The binder covered a broad, highly charged surface of a bacterial 8-oxo-dGTP diphosphatase, where strands bearing isoleucine, valine and leucine side chains lay beside a glutamate-rich helix and loops of mixed charge. It was a minibinder of 63 residues with four helices. Every structure and outcome here came from a computed prediction of the interface, and none was measured at the bench.

Target sequence: MKKKIDVVAAIIKKDDKYFCARRPLGKSAGGKWEFPGGKVDPGETREQALVREIEEEFESKIKVNDYIITTRQELEDRVLELHSYTCELISGDLVLKEHMDSKWLTRDELKSLDWATLDIEVIEKIVENNI

Starting binder sequence: RVRSREVLDYFAERKARSASARRREKYRAFLEEHGGRPPDEALNEFLEAYLSRRDLEEFLAWP

This is the structural model for those sequences.
């Protein structure tokens, strides 16, 4: 059975829009869009990891609200599990420290972006359930 | 599995140049712990634990 790696994503909502961030270009398939987040570090809860990642990557503070879905990507010797939560922006301007671009999109606009594999089902869930 | 040293060095260099001061300091502390020259297994474990989501996905999917 393959080892599982826990990753978290913040679905930051404001004024009926969703904060979307674009991965920096890289050697492989950079430039895809994602909901921001990262790996849960040893000793952290999922909420702690989300708050930390948004502070580091965007110099901003969020409140973590509801769990949405866990999506999975099976790799050669690991399974990535992305645990997604709705979040509220408390303070900060979402300054891009690591990402190359960002957009605030309405629910109906979300499918217009080229999303990373793990985020595709998250988008589907948001649209289907009017999250 | 432990990636080749060439792959490990590639991702370690990206970690050293991260915009996040916390991530850069974690890498610096890790290197200090190993006298500047970590064994391949230790570096592989460090990278899996502390790479960003994008880099982690690339690292794990590397052929």
């Amino acid at each position: 059975m393959k080892k599982k790696i826990d990753v978290v994503a913040a679905i930051i909502k404001k004024d009926d829009k969703y904060f979307c961030a674009r991965r920096p270009l890289g050697k492989s398939a950079g430039g895809k869009w994602e909901f921001p987040g990262g790996k849960v570090d040893p000793g952290e809860t999922r909420e702690q990891a989300l708050v930390r990642e948004i502070e580091e990557e965007f110099e901003s503070k969020i409140k973590v609200n509801d769990y949405i879905i866990t999506t999975r990507q099976e790799l050669e010797d690991r399974v990535l599990e992305l645990h997604s939560y709705t979040c509220e922006l408390i303070s900060g301007d979402l300054v891009l420290k690591e990402h190359m671009d960002s957009k605030w999109l309405t629910r109906d606009e979300l499918k217009s972006l080229d999303w990373a594999t793990l985020d595709i089902e998250v988008i589907e869930k948001i649209v289907e359930n009017n999250i | 599995r432990v990636r080749s040293r060439e792959v490990l060095d590639y991702f370690a260099e990206r970690k050293a140049r991260s915009a996040s001061a916390r991530r850069r300091e974690k890498y610096r502390a890790f290197l200090e712990e190993h006298g500047g020259r970590p064994p391949d297994e230790a570096l592989n474990e460090f990278l899996e634990a502390y790479l960003s989501r994008r880099d982690l996905e690339e690292f794990l999917a590397w052929p």

The starting binder served as the working design until a variant outranked it. The first step put threonine in place of Ser18 and lysine in place of Leu56, and the variant ranked lower. Ser18 had hydrogen-bonded to the target's Glu98 from a loop, while Leu56, in the fourth helix, had rested against target Ile5. A charge beside that hydrophobic residue may have been unwelcome, but the variant could not be placed reliably, so its contacts were unknown.

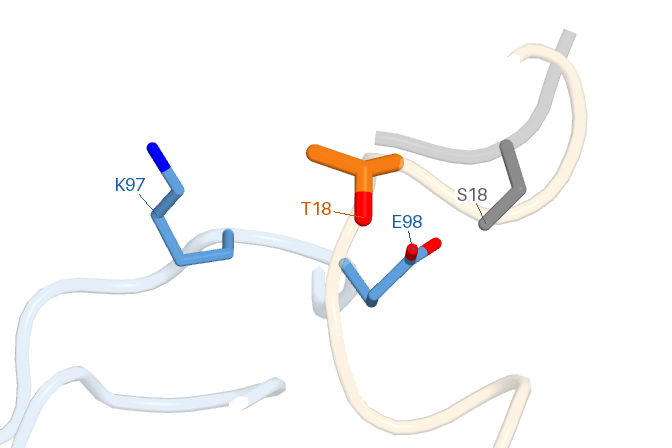
Threonine (orange) in place of Ser18 (gray) near target Lys97 and Glu98 (blue), with the variant laid onto the earlier design's pose. The close-ups each come from a single predicted structure, whose polar contacts are dashed; only those that persist from model to model count as bonds in the text.

With serine in place of Ala19 and serine in place of Arg54, the modelled interface improved. In its loop, Ser19 still touched target Lys97 and hydrogen-bonded to target Glu98, and it added a hydrogen bond to the Lys97 backbone. In the fourth helix, Ser54 gave up target Pro24 but stayed against target Arg23. A new hydroxyl and less positive charge beside an arginine were both plausible benefits, and both edits entered the working design.

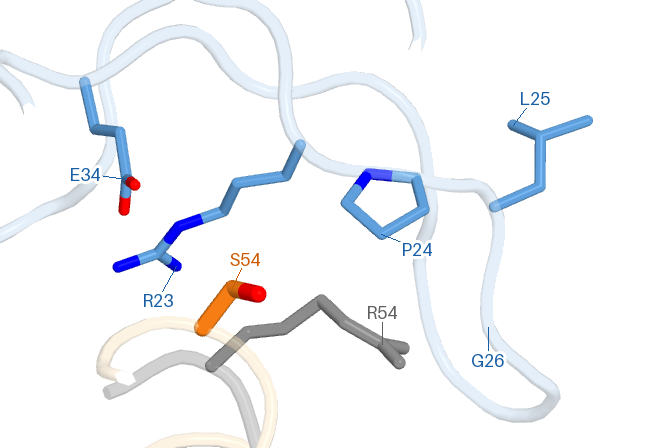
Serine in place of Arg54, with target Arg23, Pro24 and Glu34.

Histidine in place of Tyr10 and leucine in place of Glu57 brought a predicted loss. Tyr10, in the first helix, had leaned on target Lys27, whereas histidine found no lasting partner. The binder's Glu57, in the fourth helix, had formed a salt bridge with target Arg23 and touched target Leu80; leucine met the target's Ala29 and Leu75 instead. New hydrogen bonds from binder Glu58 to the backbone of target Ala29 and Gly30 apparently did not compensate.

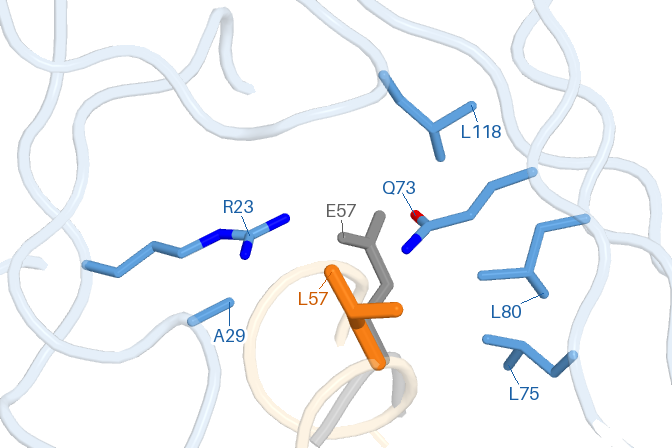
Leucine in place of Glu57, with target Arg23, Ala29, Leu75 and Leu80.

Next came alanine in place of Ser19 and proline in place of Leu60, a pair predicted to bind worse. No dependable pose emerged. The edits removed the hydroxyl that had bonded to the target's Lys97 and Glu98 and the leucine that had met target Leu80. Proline, lacking a backbone amide hydrogen, may also have disturbed the fourth helix.

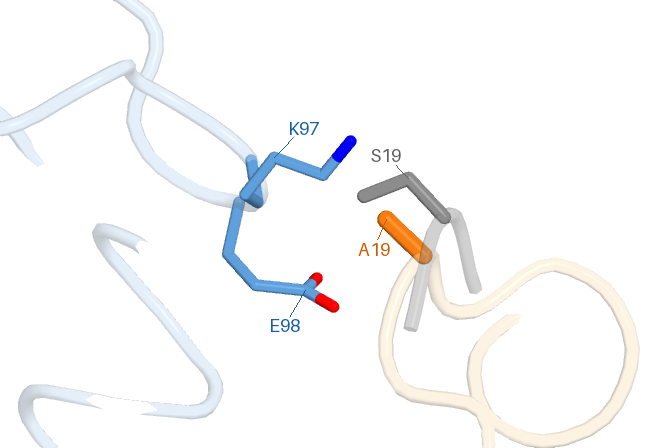
Alanine in place of Ser19, with target Lys97 and Glu98.

The following step put proline in place of Asp40, aspartate in place of Glu45 and arginine in place of Ser52, and it ranked higher. Positions 40 and 45, in the third helix, had no persistent contact before or after. The loop residue Ser52 had only grazed target Glu57, but arginine formed a salt bridge with it and lay against target Glu98. A long cation reaching these acids was the likeliest explanation, although it was not tested alone. All three edits were carried forward.

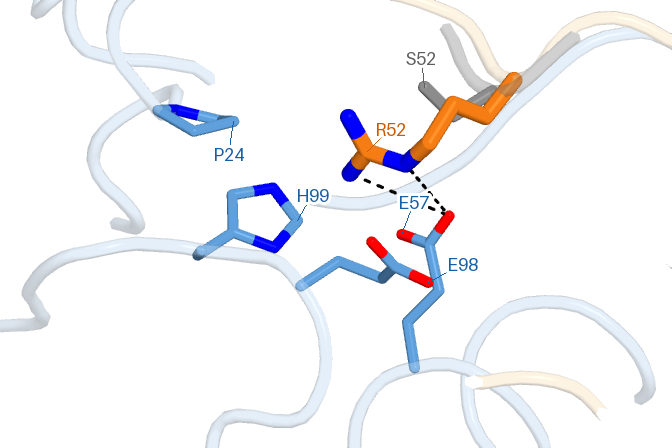
Arginine in place of Ser52, with target Glu57, Glu98 and His99.

Asparagine in place of Arg14, asparagine in place of Arg23 and tryptophan in place of Glu48 produced a large predicted loss. The variant's placement was too uncertain to read. Arg14 had merely brushed the target, but the binder's Arg23, in the second helix, had paired with target Glu53, Glu56 and Glu57, and its Glu48, in the third, with target Lys3 and Arg78. Neutral side chains could not replace those salt bridges, which probably mattered most.

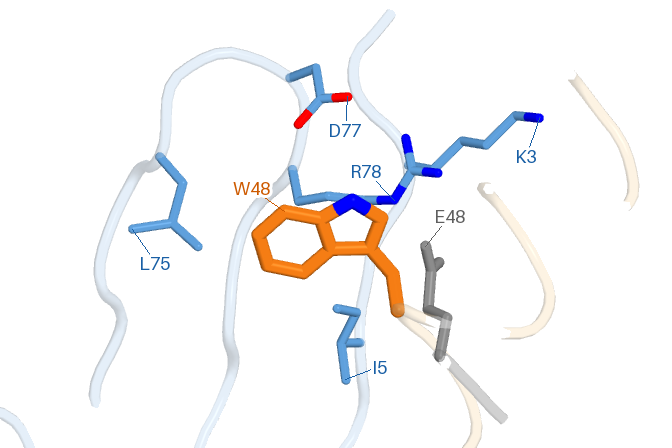
Tryptophan in place of Glu48, with target Lys3, Ile5 and Arg78.

With alanine in place of Ser19, glutamate in place of Asp45 and tyrosine in place of Trp62, the modelled interface deteriorated. Ala19 retained only its backbone hydrogen bond to target Glu98, and position 45 still had no regular partner. Near the binder's C terminus, tyrosine just skimmed target Lys27, which the larger tryptophan ring had packed against. Either diminished contact could have been responsible.

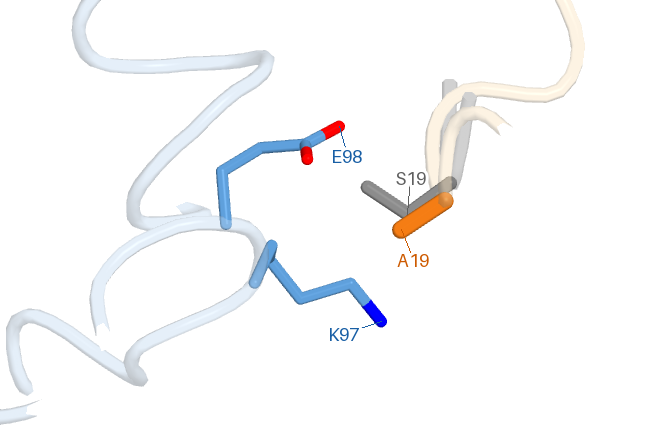
Alanine in place of Ser19, beside the target's Lys97 and Glu98.

Glutamate in place of Ala29, tried alone, ranked lower. Neither residue engaged the target steadily from this site in the second helix. Binder Tyr10 lost a hydrogen bond to the backbone of target Lys27, but no local contact explained the result.

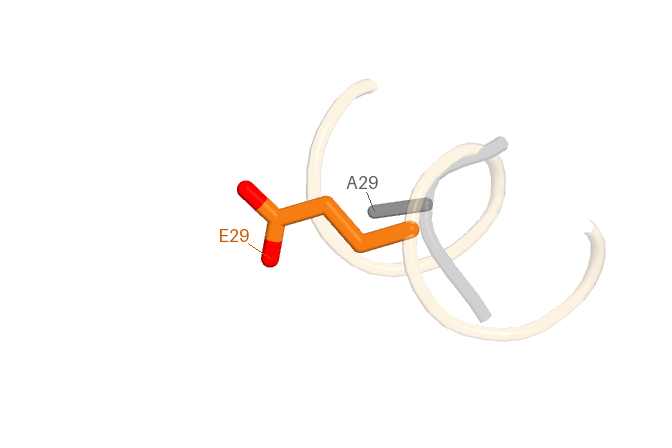
Glutamate in place of Ala29, with no target residue near enough to be drawn.

Phenylalanine in place of Ala49 was predicted to bind far worse. The alanine, in the third helix, had lightly touched target Lys39 and Asp41. Phenylalanine made a backbone hydrogen bond to that lysine and packed against target Pro42, so the contacts alone did not account for the loss. Possibly the ring was too bulky for this spot.

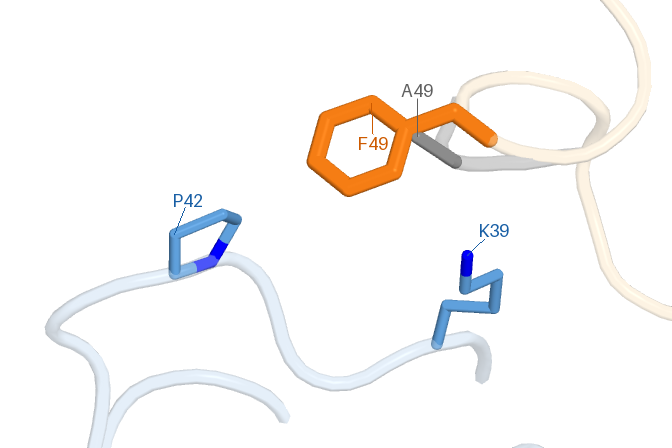
Phenylalanine in place of Ala49, with target Lys39 and Pro42.

In the fourth helix, alanine in place of Leu56, glutamine in place of Glu58 and histidine in place of Leu60 together ranked far lower. Ala56 still touched target Lys39, but Gln58 lost the glutamate's hydrogen bond to the backbone of target Lys27, and binder Tyr10 lost its bond there too. His60 kept the target's Ile5 and Leu80 while exchanging Leu75 for Arg78. A looser hold on the Lys27 loop and a polar ring on hydrophobic strand residues may both have contributed.

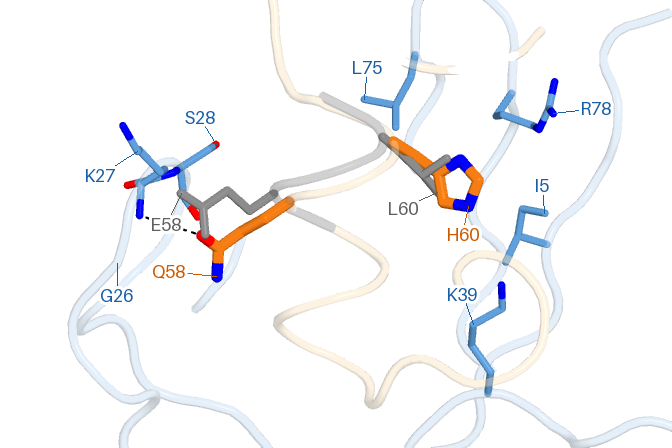
Histidine in place of Leu60 and glutamine in place of Glu58, with target Ile5, Lys27, Leu75 and Arg78.

Methionine in place of Lys15 gave a large predicted gain and joined the working design. Neither side chain made sustained contact with the target from this position in the first helix. Elsewhere, binder Ser19 gained packing against target Glu98, and binder Leu60 left target Leu75. These small shifts did not explain so large a change; an indirect effect on the binder's own fold was one possibility.

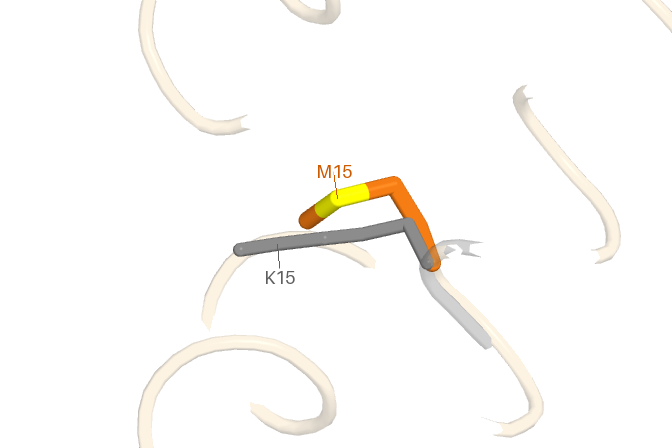
Methionine in place of Lys15, with no target residue close enough to show.

Glutamine in place of Glu6, glutamine in place of Glu58 and glutamate in place of Leu60 made the modelled interface deteriorate. Target Lys27 lost both its salt bridge with Glu6, in the binder's first helix, and the hydrogen bond its backbone had made with Glu58. Glu60 still lay against target Ile5 and Leu80, though a carboxylate presumably suited them less well than leucine had.

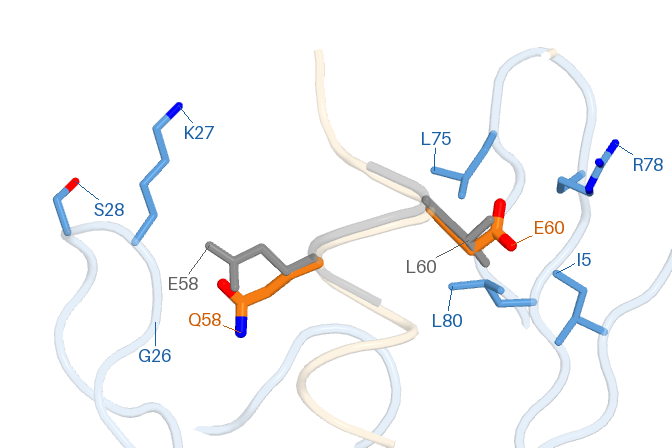
Glutamate in place of Leu60 and glutamine in place of Glu58, with target Ile5, Gly26, Lys27 and Leu80.

A step with lysine in place of Glu48 and lysine in place of Arg52 ranked far lower. Reversing the charge at 48 traded salt bridges with target Lys3 and Arg78 for others with target Glu76 and Asp77, and left a positive charge close to Arg78. Lys52 held target Glu98 but no longer paired with target Glu57, and the binder's Arg23 lost its bridge to target Glu56. New salt bridges formed elsewhere too, yet they seemed a poor substitute for the original arrangement.

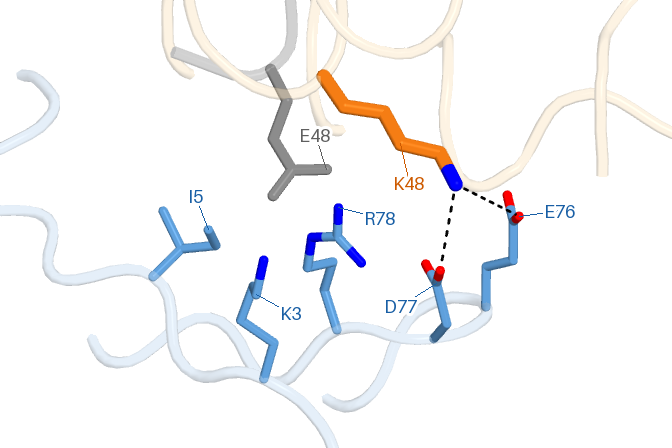
Lysine in place of Glu48, with target Lys3, Glu76, Asp77 and Arg78.

Arginine in place of Glu58 led to a predicted loss. The glutamate had lain against target Gly26 and hydrogen-bonded to the backbone of target Lys27. Arginine bonded to the backbones of target Lys27 and Ser28 but lost the Gly26 packing. Since both variants with glutamine here had also fallen behind, this lysine-bearing loop may have preferred an acidic neighbor.

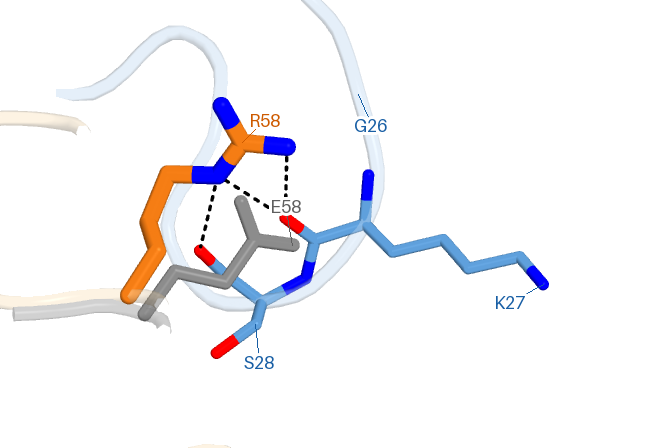
Arginine in place of Glu58, with target Gly26, Lys27 and Ser28.

With phenylalanine in place of Leu56 and aspartate in place of Glu57, the binder was predicted to bind far worse. Phe56 added target Ile5 and Leu80 to the existing contact with target Lys39. The shorter Asp57 kept the salt bridge to target Arg23 but no longer reached Leu80. Farther away, binder Arg1 let go of target Glu76 and Asp77, and binder Tyr10 lost its packing on target Lys27, suggesting that the binder had shifted to accommodate the pair.

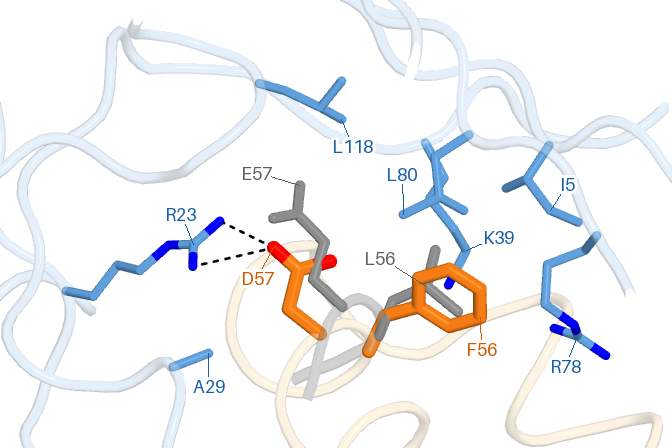
Phenylalanine in place of Leu56 and aspartate in place of Glu57, with target Ile5, Arg23, Lys39 and Leu80.

Lysine in place of Met15 and alanine in place of Ser19 restored two starting residues, and the modelled interface deteriorated sharply. Position 15 again had no stable contact. Ala19 kept its backbone hydrogen bond to target Glu98 but lacked the side-chain one. Binder Ser18 gained a bond to that glutamate, while binder Ser20 lost one to target Glu56 and binder Glu48 lost its bridge to target Lys3. Given methionine's earlier effect alone, its removal probably accounted for much of the drop.

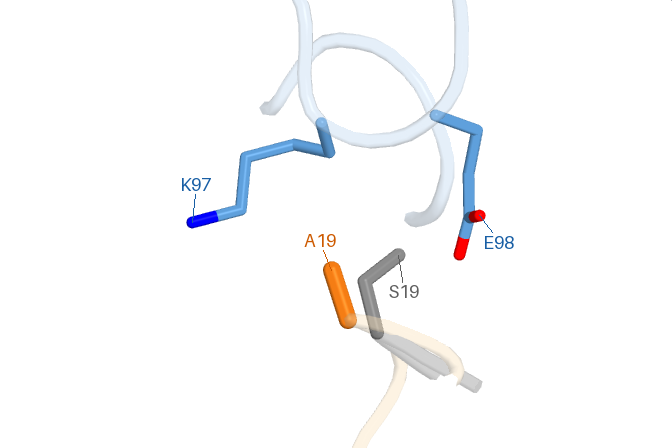
Alanine in place of Ser19, shown with target Lys97 and Glu98.

Tryptophan in place of Glu57 ranked far lower. The ring lay against target Arg23 and hydrogen-bonded to target Gln73, but the salt bridge to that arginine and the contact with target Leu80 were gone. Leucine, aspartate and tryptophan had each failed to keep both, which suggested that glutamate's charge and length mattered together.

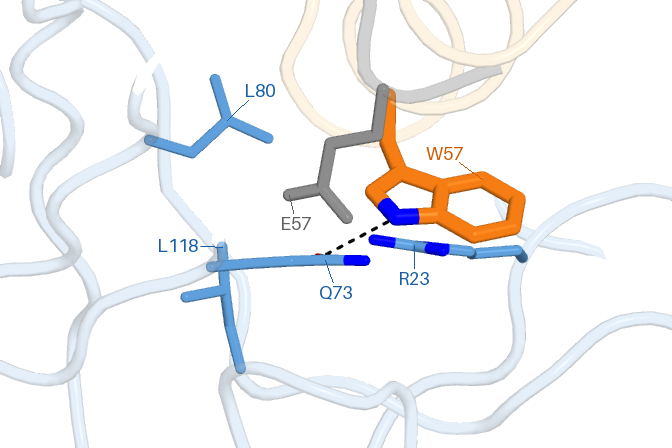
Tryptophan in place of Glu57, with target Arg23, Gln73, Leu80 and Leu118.

The best design overall was the working design reached with methionine in place of Lys15. It also carried Ser19, Pro40, Asp45, Arg52 and Ser54, ranked far higher than the start, and had a confidently predicted interface.

Final binder sequence: RVRSREVLDYFAERMARSSSARRREKYRAFLEEHGGRPPPEALNDFLEAYLRRSDLEEFLAWP

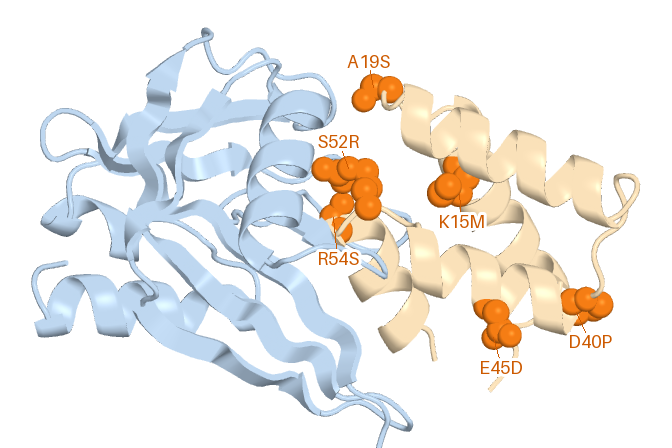
The whole final complex, with the target pale blue, the binder pale orange and the side chains that differ from the start as orange spheres.

The predictions favored a binder that matched the target's charges patch by patch. Binder arginines at 22, 23 and 52 engaged the acidic group of target Asp41, Glu53, Glu56, Glu57 and Glu98, while binder Arg53, never edited, paired with target Glu34 and Asp119. Binder glutamates served the basic sites: position 48 for target Lys3 and Arg78, 57 for target Arg23, and 6 and 58 for the target's Lys27 loop, which also met the binder's aromatic Tyr10 and Trp62.

Around these charges, the favored binder had a small hydroxyl at 19 for target Lys97 and Glu98, serine at 54 beside target Arg23, leucine at 56 against target Lys39, and leucine at 60 against target Ile5 and Leu80, although these were only varied alongside other edits. Single edits supported glutamate at 57 and 58, methionine at 15 and alanine at 29, the latter two despite having no steady target contact. The predictions went against large rings at 49 and 57 and against variants that removed or reversed the matched charges, even when new contacts appeared in return.